# Mutating a minibinder against a TonB family protein

Let us begin with the surface the binder covered on its target, a TonB family protein from Erwinia aphidicola. It ran from an exposed strand edge across to a pair of helices, where arginines and lysines stood among small hydrophobic patches.

The target: MLCFVILLIFSSSSIAQTNTITYPPRAERLRITGYVEMTYDIDKSGKVDSLIITDSYPHGVFEAAVKKSAKNWVFEPDNPRRVTKQRVFFK

The starting binder, 92 residues long: SVIYIEREFDDNDGGSESEYYYEYYYYMSDAEYAAELAAEGPGSEDARDFIKATEYLDRYAEENGIEEPEEERRRFYFYLFLLLFFYFFFFQ

This is the structural model for those sequences.
Amino acid sequence: MLCFVILLIFSSSSIAQTNTITYPPRAERLRITGYVEMTYDIDKSGKVDSLIITDSYPHGVFEAAVKKSAKNWVFEPDNPRRVTKQRVFFK
Amino acid sequence: SVIYIEREFDDNDGGSESEYYYEYYYYMSDAEYAAELAAEGPGSEDARDFIKATEYLDRYAEENGIEEPEEERRRFYFYLFLLLFFYFFFFQ
């Protein structure tokens, strides 16, 4: 009986997932701002596919952060969509 | 620091979707960030982009006279050296 109550408590303690982007630590410390613009697909599993960076400023600073973060993004499953433009501002 | 997102979808269901406002949990050292990129393996595209950005950021700090903590920068290069050393050592 007590084990069932403990399991229910633990199963309800999950943290809500949110899609995040890591601000590069050195750019943040130097107070460098910028943006990255991209296109990508959302596949049936809700994962990002075919991500292409279409614009960025400053070049070489934020692209890796976006690409790295996008590998962990999760969207609604079974709802494949194409993002035709996404602009991420680092401020 | 603030990250702000604008997004448009192709399906024309109403144009732009919700804008996300992400709070980044900020104490990740340069070395910790480099280690996360390197965990994808040697030659990762993300690791190459990070190395190129490091050169840009070094120049930016120098040109603008911005003093950076030497301890943090030395730890970063030390971890990069360890990655290269373990790679060569593993293949010996």

The binder laid its first strand along the target's R82 to K91, while its first two helices covered the region around the target's R26, L30, V61 and K68. Every complex here was modelled, and every binding outcome was a prediction drawn from those models. Each mutant was compared with the parent, meaning the best binder up to that point.

## Y26Q

Y26Q came out about level with the parent in the prediction, and was not kept. This loop tyrosine had no lasting hold on the target, so there may have been little to lose. The mutant could not be placed reliably, leaving the glutamine's role unknown.

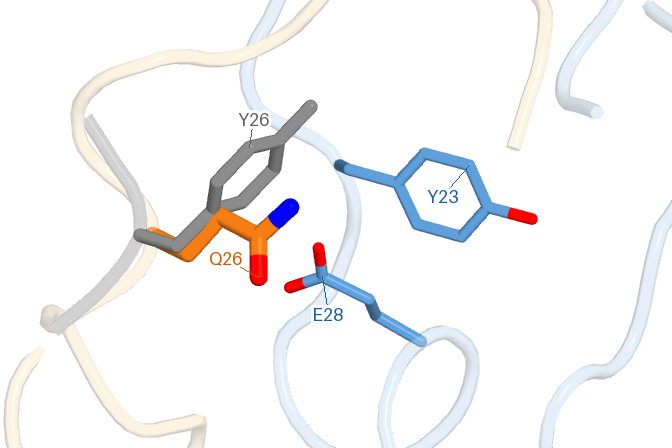
Y26Q is overlaid on the parent's pose near target Y23 and E28, with the old side chain gray, the new orange and target residues blue. Here and below, any dashes link polar atoms that lie close in one sampled model; the text counts only contacts that most of the models share.

## L37E/D58Y

The prediction put L37E/D58Y behind. In the parent, L37 on the first helix leaned against the target's K68, and D58 on the second formed a salt bridge with the target's R26. Losing either could have mattered, but the mutations came together and the mutant's pose was uncertain.

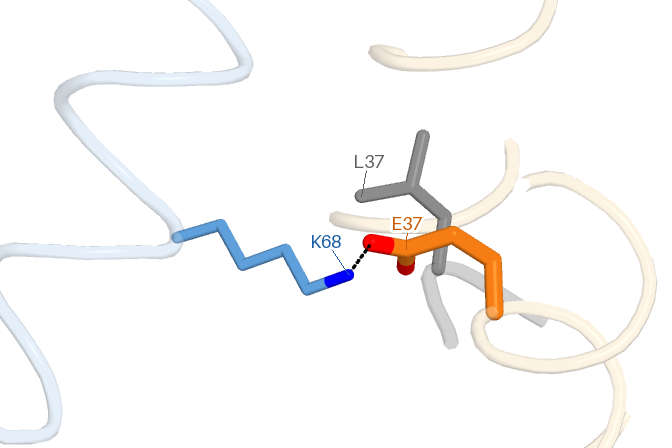
L37E is shown with target K68.

## A61I

A61I came out far ahead in the prediction and became the parent. On the second helix, alanine and isoleucine both touched the target's L30, but the larger, branched side chain probably covered that leucine better. Other contacts shifted too: the binder's D46 replaced E36 in a salt bridge to the target's K68, and its Y56 reached the target's H59.

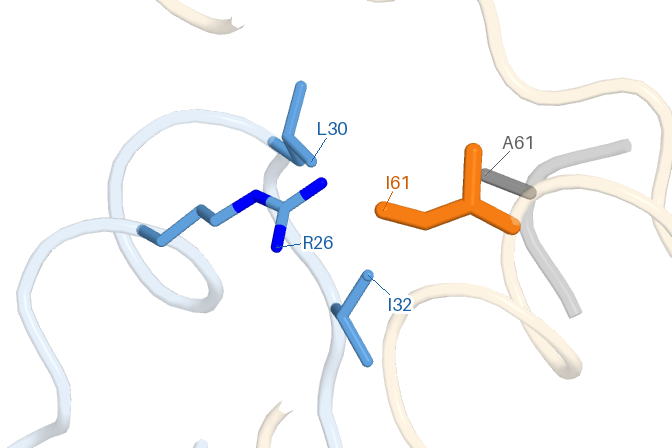
A61I is shown in the new pose with target R26, L30 and I32.

## E23Q/F86Y

With E23Q/F86Y, the prediction moved ahead, and both mutations were carried forward. The loop glutamate had made no regular contact, whereas glutamine lay against the target's T20 and I21 and hydrogen-bonded to the I21 backbone. An amide can donate a hydrogen bond, which a charged carboxylate cannot. Position 86, on the third helix, stayed off the target. That made Q23 the likelier contributor, though it was never tested alone.

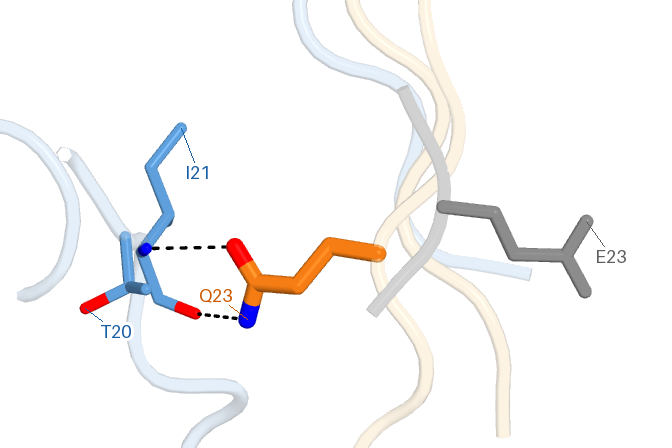
E23Q is shown in the new pose with target T20 and I21.

## L57W

L57W fell far behind in the prediction. This leucine on the second helix sat against the target's R26 and V61. Tryptophan kept those contacts, added the target's P24 and A27, and hydrogen-bonded to its G60 backbone, while the binder's E45 lost a salt bridge to the target's K67. So touching more was not enough; the ring may have been too bulky for the space.

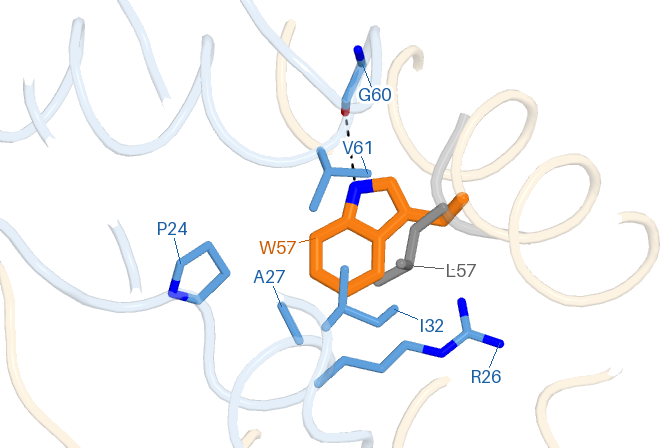
L57W is shown among target P24, R26, A27, I32, G60 and V61.

## F85N

F85N made no real difference to the prediction, and the parent stayed. Neither side chain at this position on the third helix engaged the target consistently, which may be why so sharp a change in chemistry mattered so little.

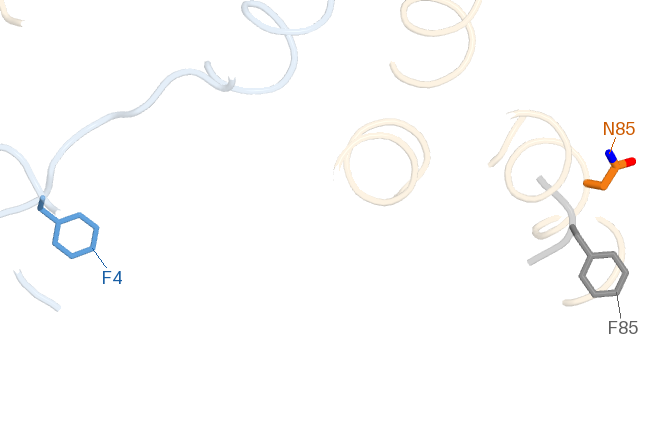
F85N is shown with target F4.

## L37Q/E45N/E68A

L37Q/E45N/E68A came out far behind in the prediction. Q37 still rested on the target's K68, but N45 gave up the salt bridge to the target's K67, as did the binder's unchanged D49. In the binder's loop, A68 lost the bridge to the target's R26 and only grazed its L30. Removing acids from a basic surface was a plausible cause, although no single mutation could be blamed.

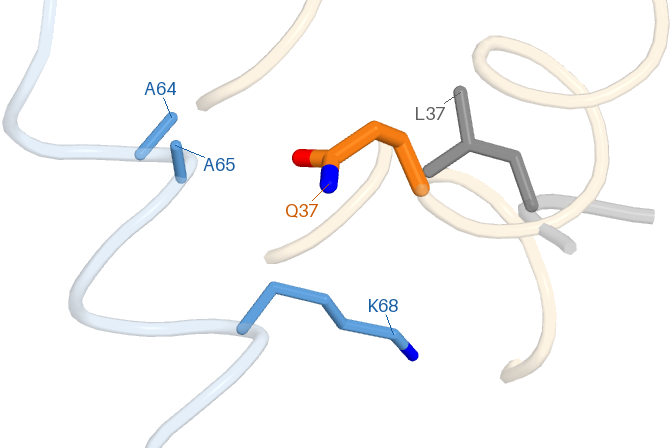
L37Q is shown with target A64, A65 and K68.

## Y77L

The prediction placed Y77L behind the parent. The tyrosine, on the third helix, had only brushed the target's R26, and leucine lost even that. So faint a contact hardly explained the result.

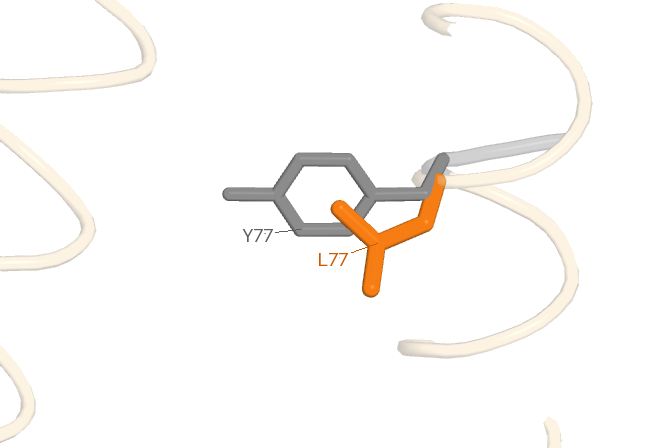
Y77L is shown in the mutant's pose, with no target residue near enough to draw.

## V2E

V2E came out ahead in the prediction and was adopted. At the start of the first strand, valine and glutamate made the same backbone pairing with the target's K91. An acid may have suited the neighbouring lysine's charge, although no salt bridge appeared.

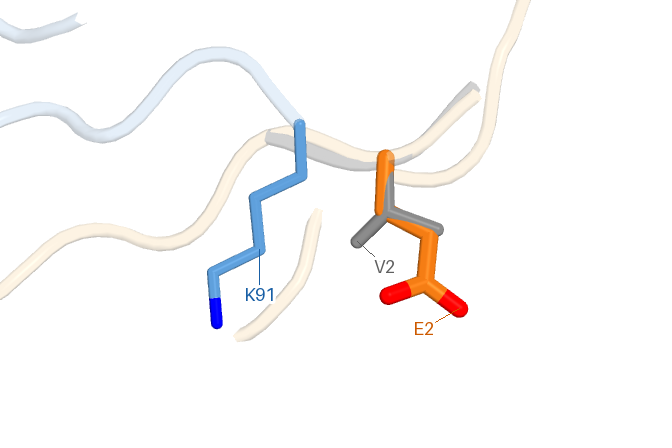
V2E is shown beside target K91.

## Y56N

Y56N dropped far behind in the prediction. From the second helix, the tyrosine had lain across the target's H59 and G60; asparagine reached only G60. The binder's Y33 and E36 also lost their side-chain holds on the target's K68, though D46 gained a bridge to it. A broad ring presumably covered this loop better than a short amide could.

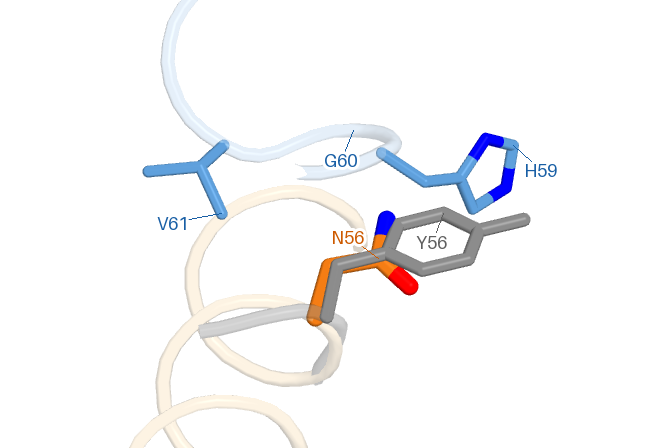
Y56N is shown with target H59, G60 and V61.

## D10E

For D10E the prediction was essentially a tie, so the parent was retained. Both acids paired through the backbone with the target's R82 and touched its T84. The longer glutamate also lay along R82, while elsewhere the binder's E45 lost its bridge to the target's K67.

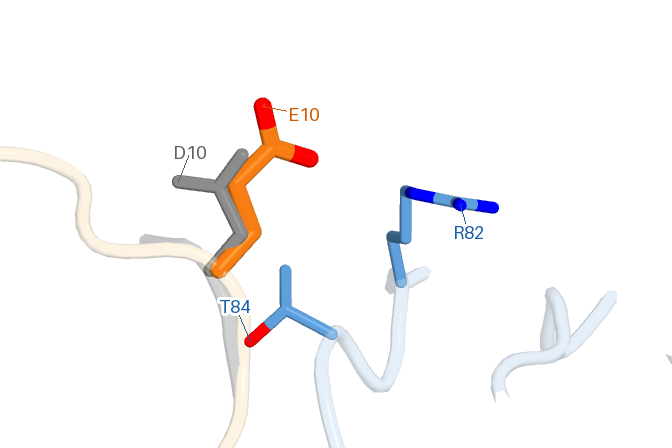
D10E is shown with target R82 and T84.

## L57G

L57G ended far behind in the prediction, and its model gave no dependable pose. Glycine removed the side chain that had met the target's R26 and V61, and it also tends to loosen helices. Taken with the tryptophan, this suggested a site that needed filling, but not overfilling.

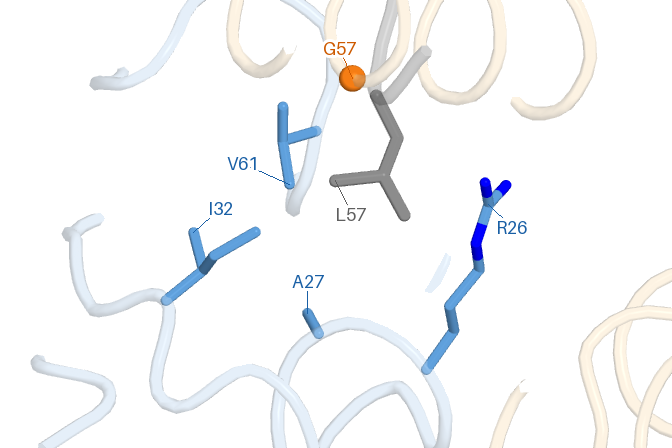
L57G is overlaid on the parent's pose with target R26, A27, I32 and V61.

## D10E/Y56N

Together, D10E/Y56N came out far behind in the prediction. E10 again lay along the target's R82. N56 now hydrogen-bonded to the target's G60 backbone but still missed H59. Since D10E alone had been neutral and Y56N alone very costly, the missing tyrosine was the likely cause.

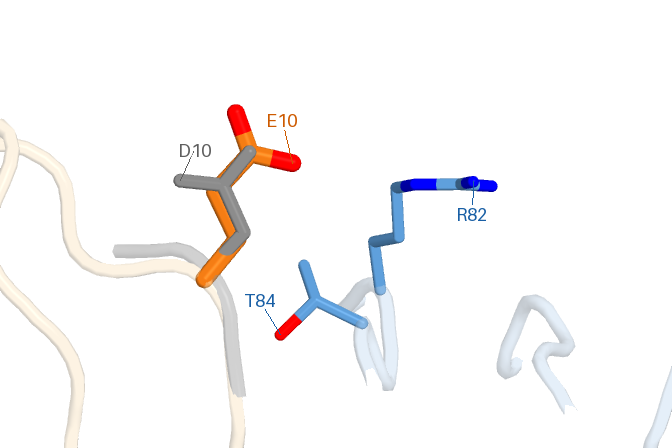
D10E is shown in the double mutant with target R82 and T84.

## Y25N/M28E/A53V

Y25N/M28E/A53V trailed the parent in the prediction. In the binder's loop, N25 lost the tyrosine's contact with the target's E28, and the new glutamate at 28 kept the target's P25 but let go of T22. Valine at 53, like alanine, only skimmed the target's G60, V61 and A64. Thinner loop coverage might have been responsible, but the mutations were not separated.

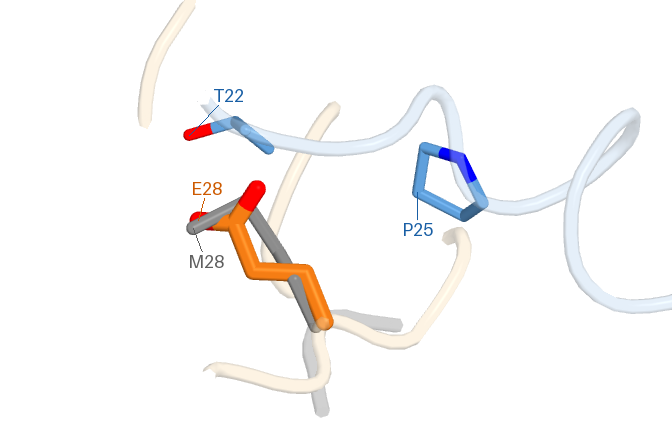
M28E is shown with target T22 and P25.

## A31E

In the prediction, A31E came out behind. Neither residue at this spot on the first helix held the target. Nearby, the binder's Y33 and E36 lost their grip on the target's K68 while D46 gained one, so any effect was probably indirect.

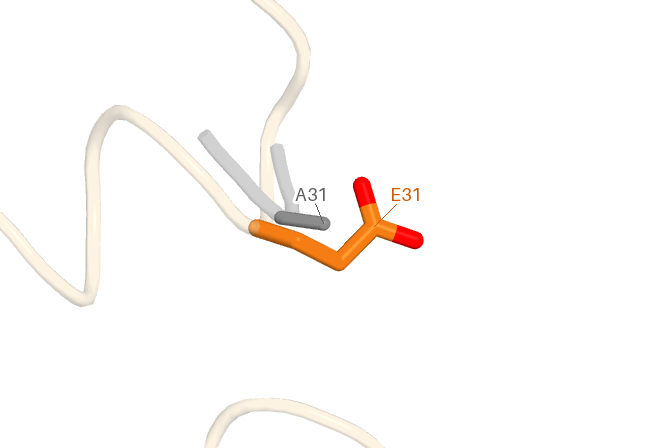
A31E is shown with no target residue close enough to draw.

## E2D/D10E/A34I

E2D/D10E/A34I came out ahead in the prediction and became the parent. D2 preserved the backbone pairing with the target's K91, E10 added its contact with the target's R82, and I34 on the first helix remained off the target. The binder's Y24 also gained contact with the target's Q17. D10E had been neutral alone, and the contacts did not settle where the gain arose.

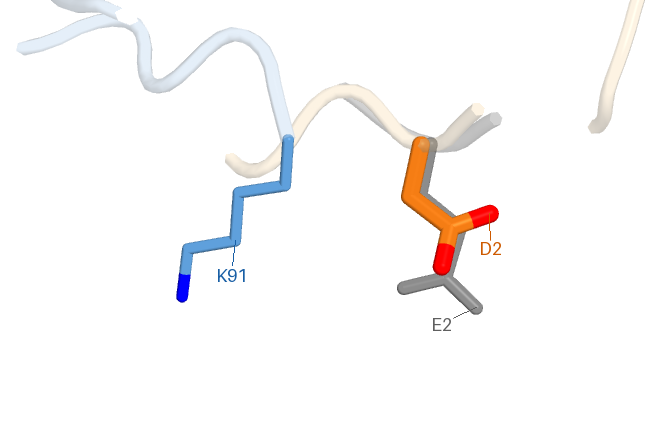
E2D is shown beside target K91.

## What this target wanted

That last parent was the best design overall: SDIYIEREFEDNDGGSESEYYYQYYYYMSDAEYIAELAAEGPGSEDARDFIKATEYLDRYIEENGIEEPEEERRRFYFYLFLLLFYYFFFFQ

It carried V2D, D10E, E23Q, A34I, A61I and F86Y, and came out far ahead of the start in the prediction, with a confidently modelled interface.

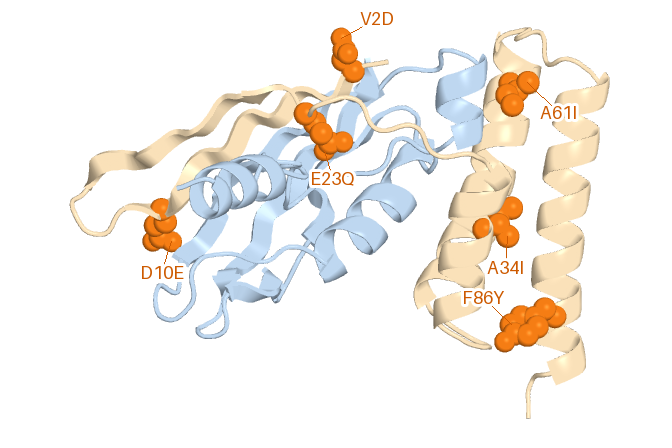
The whole final complex is shown with the target pale blue, the binder pale orange and the changed side chains as orange spheres.

So what did the predictions favor? They retained a binder strand, positions 2 to 10, paired along the target's edge, and preferred an acid at position 2 near the target's K91. On the binder's second helix, they favored isoleucine at 61 against the target's L30, leucine at 57 against its R26 and V61, and tyrosine at 56 over its H59 and G60.

Around that core, the best model placed binder acids at 36, 45, 46 and 49 toward the target's K67, K68 and K71, and at 30, 58, 68 and 72 toward its R26 and R29. Glutamine at binder position 23 offered a hydrogen bond to the target's I21 backbone. These features were less certain, having been changed only in combination or not at all.

The predictions argued most strongly against tryptophan or glycine at binder position 57 and asparagine at 56. They also disfavored leucine at 77, glutamate at 31, and combinations that stripped acids from opposite the target's basic residues.